# Editing a nanobody against a Porphyromonas DUF4348 protein

The target was a DUF4348 domain-containing protein from Porphyromonas.

Target sequence: MRHFLFFGLFLSILFAACNKNNVEEFDLFMKQFNEDLSFQKSRVIFPLKYEGYDIETDSLMLQEIPEEEWEEVDLSWDPSYKTRETDAYDREIIERKDTTIVHFQGVNNGINLEAVFVCKEGKWFLLHLSDRSM

Starting nanobody, numbered sequentially rather than by an antibody scheme: QVQLVESGGGSVQAGGSLRLSCAASGSGADNYPFGWYRQAPGKQRELVAAISLKQSSYYADFVKGRFTISRDNAKNTVYLQMNSLKPEDTAVYYCKASDGSKFVSLGSYHYWGQGTQVTVSS

Predicted starting complex, target first:
């Protein structure tokens, strides 16, 4: 009885954590995230923390975007994006324990966007966007 | 919609100067950040300079103090003063405006001019 209770507690702690063995594949998630607006909205943590250039203040502003103000984003990338003639950018993916960071860096241009995704119960959610492009 | 028309390009000898203009028109034209880009044959289009509504400016490293971006908000016109021109500055120069109503960096609401040729001979 006691040994099963301790074993159950360890299993519960393991189940609470996201890891590569119990989480949806990030590339497949991103494909659906970019292709389906309804799915995209269901995978954003609202209010979304957003850092971006604000025209009215002429400065980078931290703000929170509520669900009713959400506008579709496109975070798609393939190797042709690095070599195309205009608005070329590279992508870096940084995997951490419970987060995946996607960074887009312009090729000789001012593009600089970062998206932070968190894993919750085996599913990826957008937590933070930062657009420092110039 | 915003329309951009570049002018002021031409041919100069190395060491010379040119002043490019980008006239913006259309709904909301007074509310955009602007950038000058250039593209040489067979190369990717690259940022030269950008300017905010309040005159904050950015320059690519290769500019090295030779170019100055400015804007006249009353005329909705952005300028690029190019001094000490070099043959490697030869390119088509483009004006770009970015609509701040969407995520700017990923290009959903960008407006490009048709470009103006700059040729710098040795």
């Amino acid at each position: 009885m006691r040994h099963f209770l301790f074993f159950g507690l360890f299993l519960s702690i393991l189940f609470a954590a996201c890891n590569k063995n119990n989480v949806e594949e990030f590339d497949l998630f991103m494909k659906q995230f970019n292709e389906d607006l309804s799915f995209q909205k269901s995978r954003v943590i609202f209010p979304l923390k957003y850092e971006g250039y604000d025209i009215e203040t002429d400065s980078l502003m931290l703000q929170e975007i509520p669900e009713e103000e959400w506008e579709e984003v496109d975070l798609s990338w393939d190797p042709s994006y690095k070599t195309r003639e205009t608005d070329a950018y590279d992508r870096e993916i940084i995997e951490r324990k419970d987060t995946t960071i996607v960074h887009f860096q312009g090729v000789n241009n001012g593009i600089n966007l970062e998206a932070v995704f968190v894993c919750k119960e085996g599913k990826w959610f957008l937590l933070h966007l930062s657009d420092r492009s110039m | 919609q915003v329309q951009l028309v570049e002018s002021g390009g031409g041919s100069v000898q190395a060491g010379g100067s040119l002043r490019l203009s980008c006239a913006a028109s259309g709904s909301g034209a007074d509310n955009y950040p602007f950038g000058w880009y250039r593209q040489a044959p067979g190369k990717q289009r690259e940022l030269v300079a950008a300017i905010s509504l309040k005159q904050s400016s950015y320059y690519a490293d290769f500019v090295k103090g030779r170019f100055t971006i400015s804007r006249d908000n009353a005329k909705n016109t952005v300028y690029l003063q190019m001094n000490s021109l070099k043959p490697e500055d030869t390119a088509v120069y483009y004006c770009k405006a970015s609509d701040g109503s969407k995520f700017v960096s990923l290009g959903s609401y960008h407006y490009w001019g048709q470009g103006t040729q700059v040729t710098v001979s040795s």

All structures and binding effects here were computed, and none should be taken as an experimental result.

## 1. L53→V/K102→R

In the starting binder, the initial reference, L53 in CDR2 rested on target I55, and K102 in CDR3 formed a salt bridge with target E71. The variant was predicted to bind about equally well, so the reference stayed. Valine only grazed target Y53 and D58, while arginine lay against target Y50 and I65, perhaps offsetting the lost salt bridge.

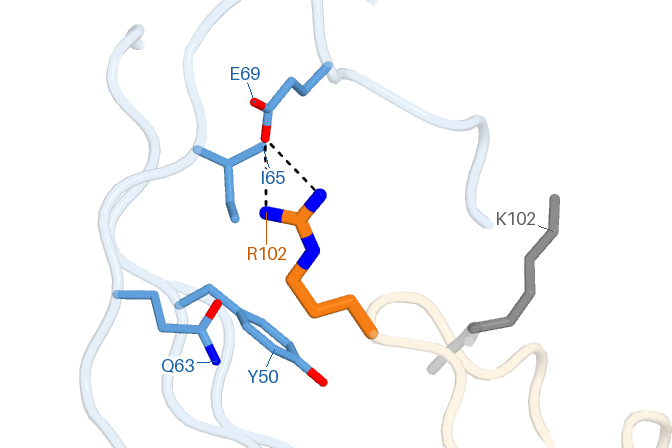
K102→R near target Y50, I65 and E69, with the old side chain gray, the new one orange and target residues blue. Dashes in these pictures mark polar contacts in a single prediction; a bond that most other predictions lack is treated as absent in the text.

## 2. P33→V/Y58→L

Binder P33 in CDR1 contacted target Y53, and binder Y58 in CDR2 met target M134. These edits reduced predicted binding and were dropped. Leucine still reached M134, but valine hardly met Y53. Losing either ring could have loosened the fit.

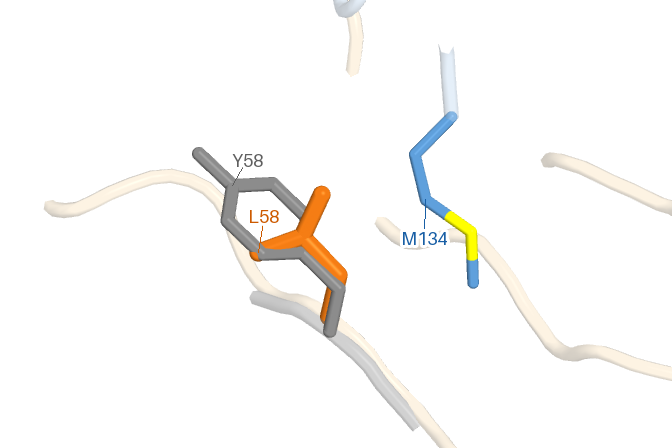
Y58→L beside target M134.

## 3. K54→S/L106→A

Binder K54 in CDR2 lay against target D58, and L106 in CDR3 against target Y89 and L113. Compared with the reference, the pair was predicted to reduce affinity sharply and was discarded. No reliable pose emerged. Alanine may have left a hydrophobic patch uncovered, though its effect was not isolated.

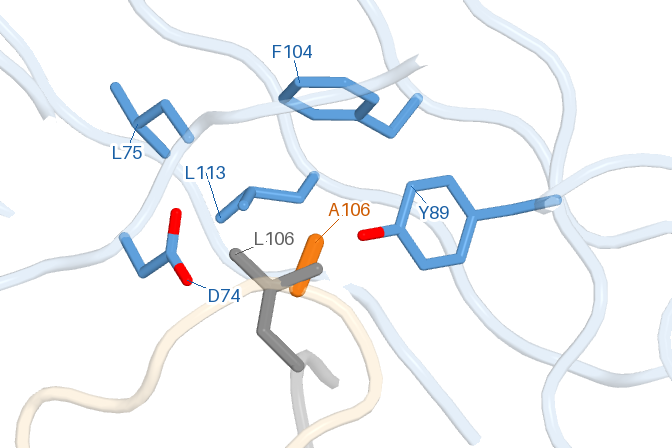
L106→A among target L75, Y89, F104 and L113.

## 4. L53→V/V104→F

Binder L53 touched target I55, while V104 in CDR3 just brushed target D131. With these edits, modelled binding weakened, and neither was kept. Binder V53 retained the I55 contact, and phenylalanine reached target V73, L75, L113 and L129. However, binder S105 lost its hydrogen bond to target S133, suggesting that the bulky ring displaced the loop.

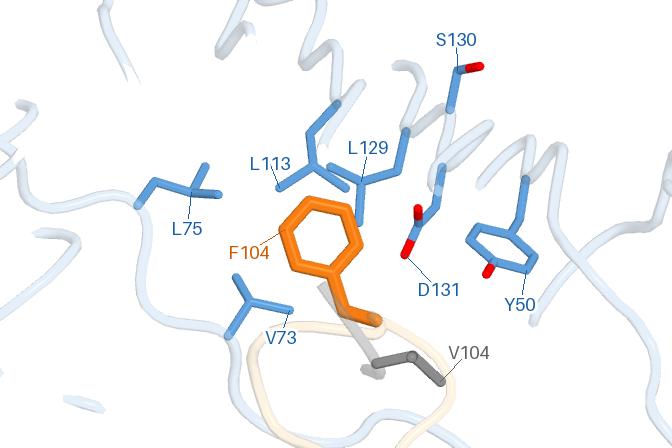
V104→F with target V73, L75, L113 and L129.

## 5. S52→N/K102→F

Binder S52 in CDR2 hydrogen-bonded to target D58, and binder K102 paired with target E71. In the prediction, the edits seemed to diminish affinity greatly, so the reference stood. The pose was too uncertain to explain why, although phenylalanine could not have replaced lysine's charge.

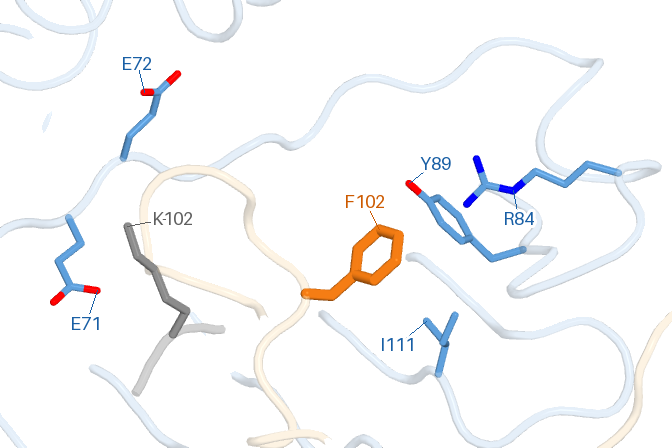
K102→F laid onto the reference pose, near target E71 and E72.

## 6. L53→S/K54→R/F103→W

Binder L53 and K54 contacted target I55 and D58, respectively, and F103 in CDR3 nestled among target Y50, W70, V73 and L129. Predicted binding was severely impaired, and the variant was dropped. It gave no dependable pose. Tryptophan may have crowded the pocket, but the CDR2 edits could also have been responsible.

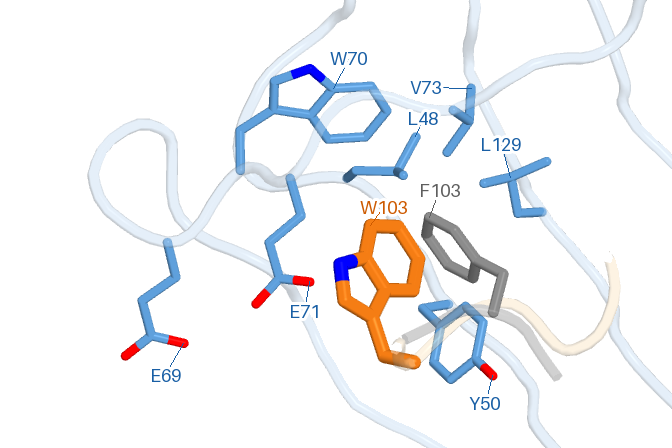
F103→W among target Y50, W70, V73 and L129.

## 7. P33→R/S52→N

Binder P33 sat against target Y53, and binder S52 hydrogen-bonded to target D58. The variant was predicted to bind far better and became the reference. Asparagine kept the bond and fitted more closely against D58, while arginine only skimmed target S133. Binder framework residues Q39 and L47 gained contacts with target E85 and N109, respectively. These modest changes did not readily explain so large a gain.

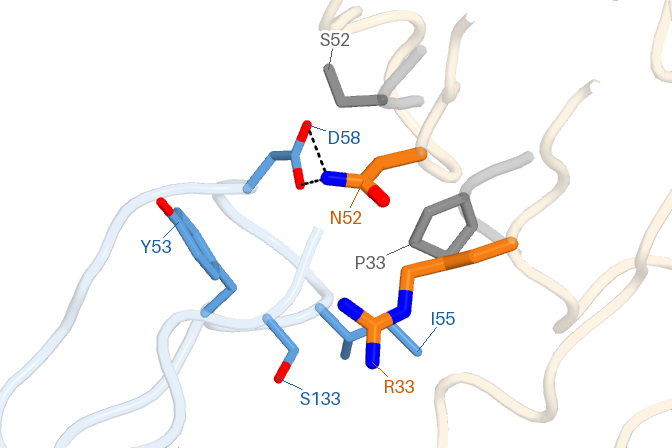
S52→N and P33→R with target Y53, D58 and S133.

## 8. G107→N

Binder G107 in CDR3 had no persistent target contact. The edit boosted computed binding and was carried forward. Asparagine hydrogen-bonded to target D74, R84 and Y89, and the backbone of binder L53 gained a bond to target D58. An amide both donates and accepts hydrogen bonds, which probably suited this mixed polar site.

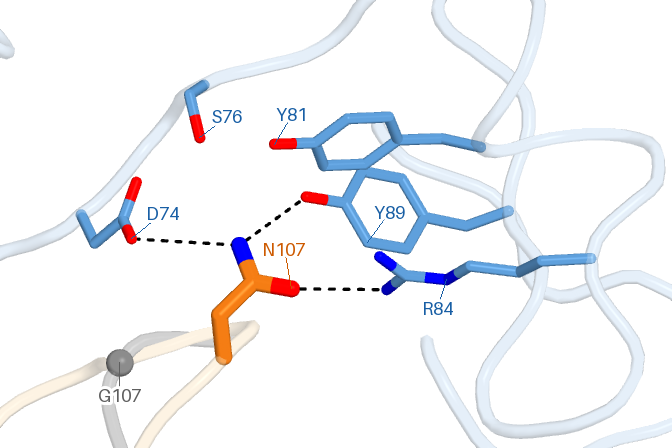
G107→N with target D74, R84 and Y89.

## 9. L106→N

In the new reference, binder L106 was tucked against target L75, Y89, F104 and L113. The edit was predicted to reduce affinity and was rejected. Asparagine made no lasting contact, and binder F103 slipped off target W70 and E71, although binder K102 regained its salt bridge. Since asparagine is roughly leucine's size, the patch likely needed hydrophobic character.

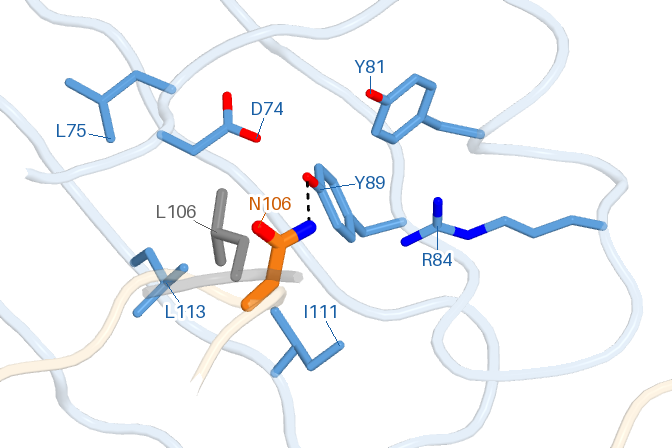
L106→N near target L75, Y89 and L113.

## 10. Q55→G

Binder Q55 in CDR2 hydrogen-bonded through its backbone to target D58. When glycine was introduced, expected binding was essentially unchanged, and the reference stayed. The backbone bond survived, suggesting that the glutamine side chain contributed little.

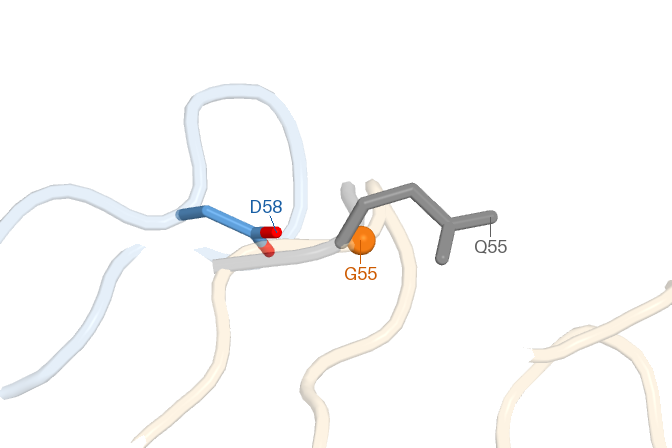
Q55→G beside target D58.

## 11. S101→P/V104→I

In the binder's CDR3, S101 grazed target E71, and V104 leaned on target L113 and D131. The pair seemed to diminish modelled affinity greatly and was dropped. Proline reached target Y53 and I55, but isoleucine only brushed target E71, E72 and V73, and binder L53 lost its backbone bond to target D58. Proline's rigidity or isoleucine's extra bulk may have reshaped the loop.

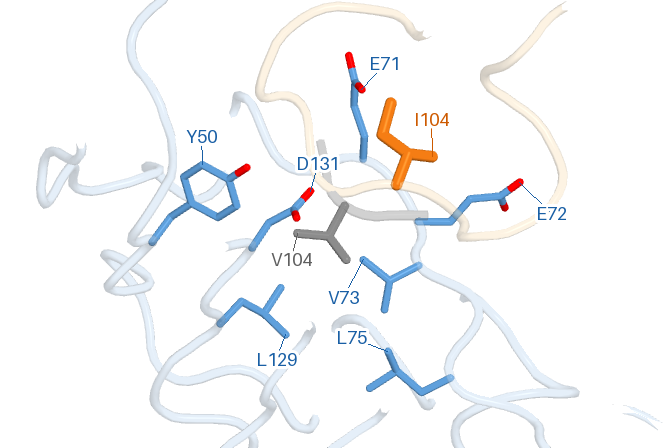
V104→I with target E71, E72, V73 and D131.

## 12. L53→V/Q55→G/G100→M

Binder L53 touched target I55, and both it and binder Q55 made backbone bonds to target D58. G100 in CDR3 scarcely reached I55. Predicted binding improved, and this variant became the reference.

Valine and methionine both settled against target Y53 and I55. The D58 bonds persisted, valine added a backbone bond to Y53, and binder N31 and N52 joined the same patch. Fuller coverage of this hydrophobic surface plausibly helped. Q55→G had been neutral alone, but neither other edit was isolated.

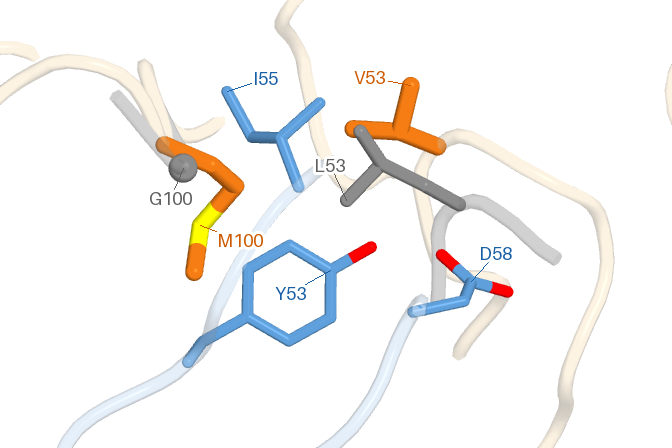
L53→V and G100→M with target Y53, I55 and D58.

## 13. N31→W/N52→K/L106→Y

Binder N31 in CDR1 touched target I55, binder N52 met target Y53, and binder L106 contacted target Y89, F104, I111 and L113. The variant was expected to bind about equally well and was not adopted. Tryptophan stayed on I55, lysine added contact with target D58, and tyrosine kept leucine's partners except F104. Binder V53 lost its hold on target Y53. Tyrosine's ring apparently supplied the nonpolar surface that alanine and asparagine lacked.

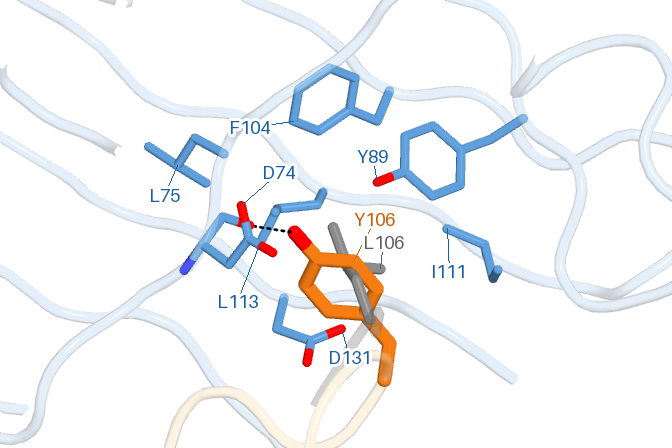
L106→Y among target Y89, F104, I111 and L113.

## 14. R33→L/N52→I/S56→P

Binder R33 bonded to the backbone of target S133 and touched M134. Binder N52 met target Y53, while S56 in CDR2 hydrogen-bonded to target D58 through backbone and side chain. The edits reduced predicted binding and were discarded. Leucine and isoleucine both contacted M134, but the S133 bond vanished and proline made no stable contact. Proline lacks both a backbone NH and a hydroxyl, so lost hydrogen bonds were a plausible cause.

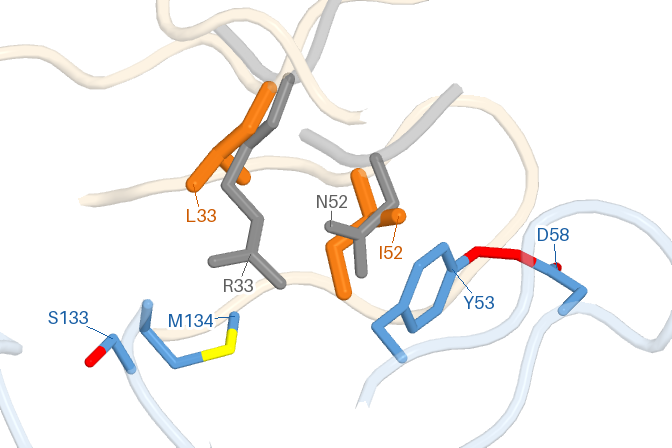
N52→I and R33→L with target Y53, S133 and M134.

## 15. G55→D/F103→Y/N107→H

Binder G55 made a backbone bond to target D58, binder F103 filled the pocket around target Y50 and W70, and binder N107 bonded to target D74, R84 and Y89. The edits were predicted to preserve affinity, so the reference stayed. Aspartate kept the backbone bond. Tyrosine bonded to the backbone of target E69 but lost contact with L129, and histidine bonded to target S76 and Y89. Gains and losses may have cancelled.

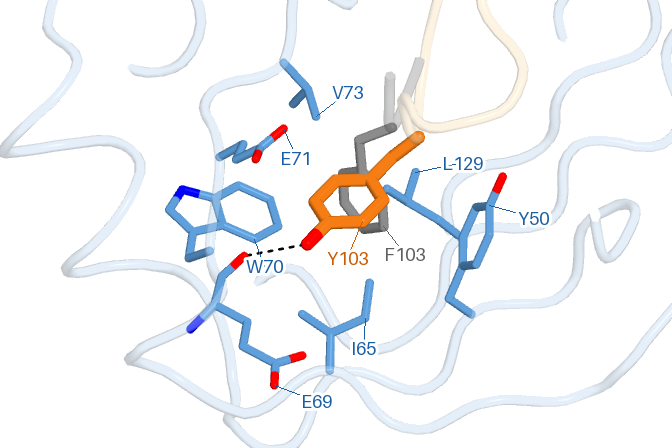
F103→Y among target Y50, E69, W70 and L129.

## The best design and what the target wants

Variant 12 was the best overall, predicted to bind far better than the start. It carried P33→R/S52→N/L53→V/Q55→G/G100→M/G107→N.

Final sequence: QVQLVESGGGSVQAGGSLRLSCAASGSGADNYRFGWYRQAPGKQRELVAAINVKGSSYYADFVKGRFTISRDNAKNTVYLQMNSLKPEDTAVYYCKASDMSKFVSLNSYHYWGQGTQVTVSS

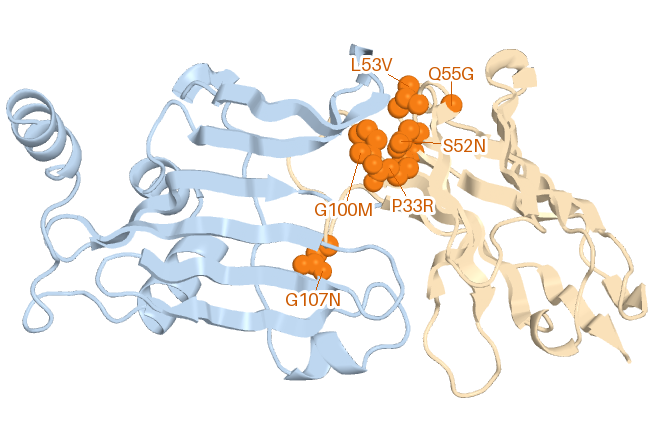
The final complex, with the target pale blue, the binder pale orange and side chains that differ from the start as orange spheres.

The predictions favored a CDR3 with an aromatic residue at 103 in the target's Y50/W70 pocket, a compact valine at 104, and leucine at 106 against target Y89 and L113. Tyrosine was tolerated at binder 103 and 106 alongside other edits. Binder 107 benefited from a hydrogen-bonding side chain, with asparagine giving the only gain traced to a single edit.

They also favored covering target Y53 and I55 with binder V53 and M100, keeping binder R33 and N52 together, and preserving the hydrogen bonds from binder 53–56 to target D58. The side chain at binder 55 mattered little. In the final model, binder framework residues 44–47 held the target's loops around E85 and N108, while binder K96, H110 and W112 engaged target D87.

The clearest thing to avoid was a small polar residue at binder 106. Alanine there, larger residues at 104, phenylalanine at 102, tryptophan at 103 and proline at 56 or 101 also accompanied weaker predicted binding, though always with other edits.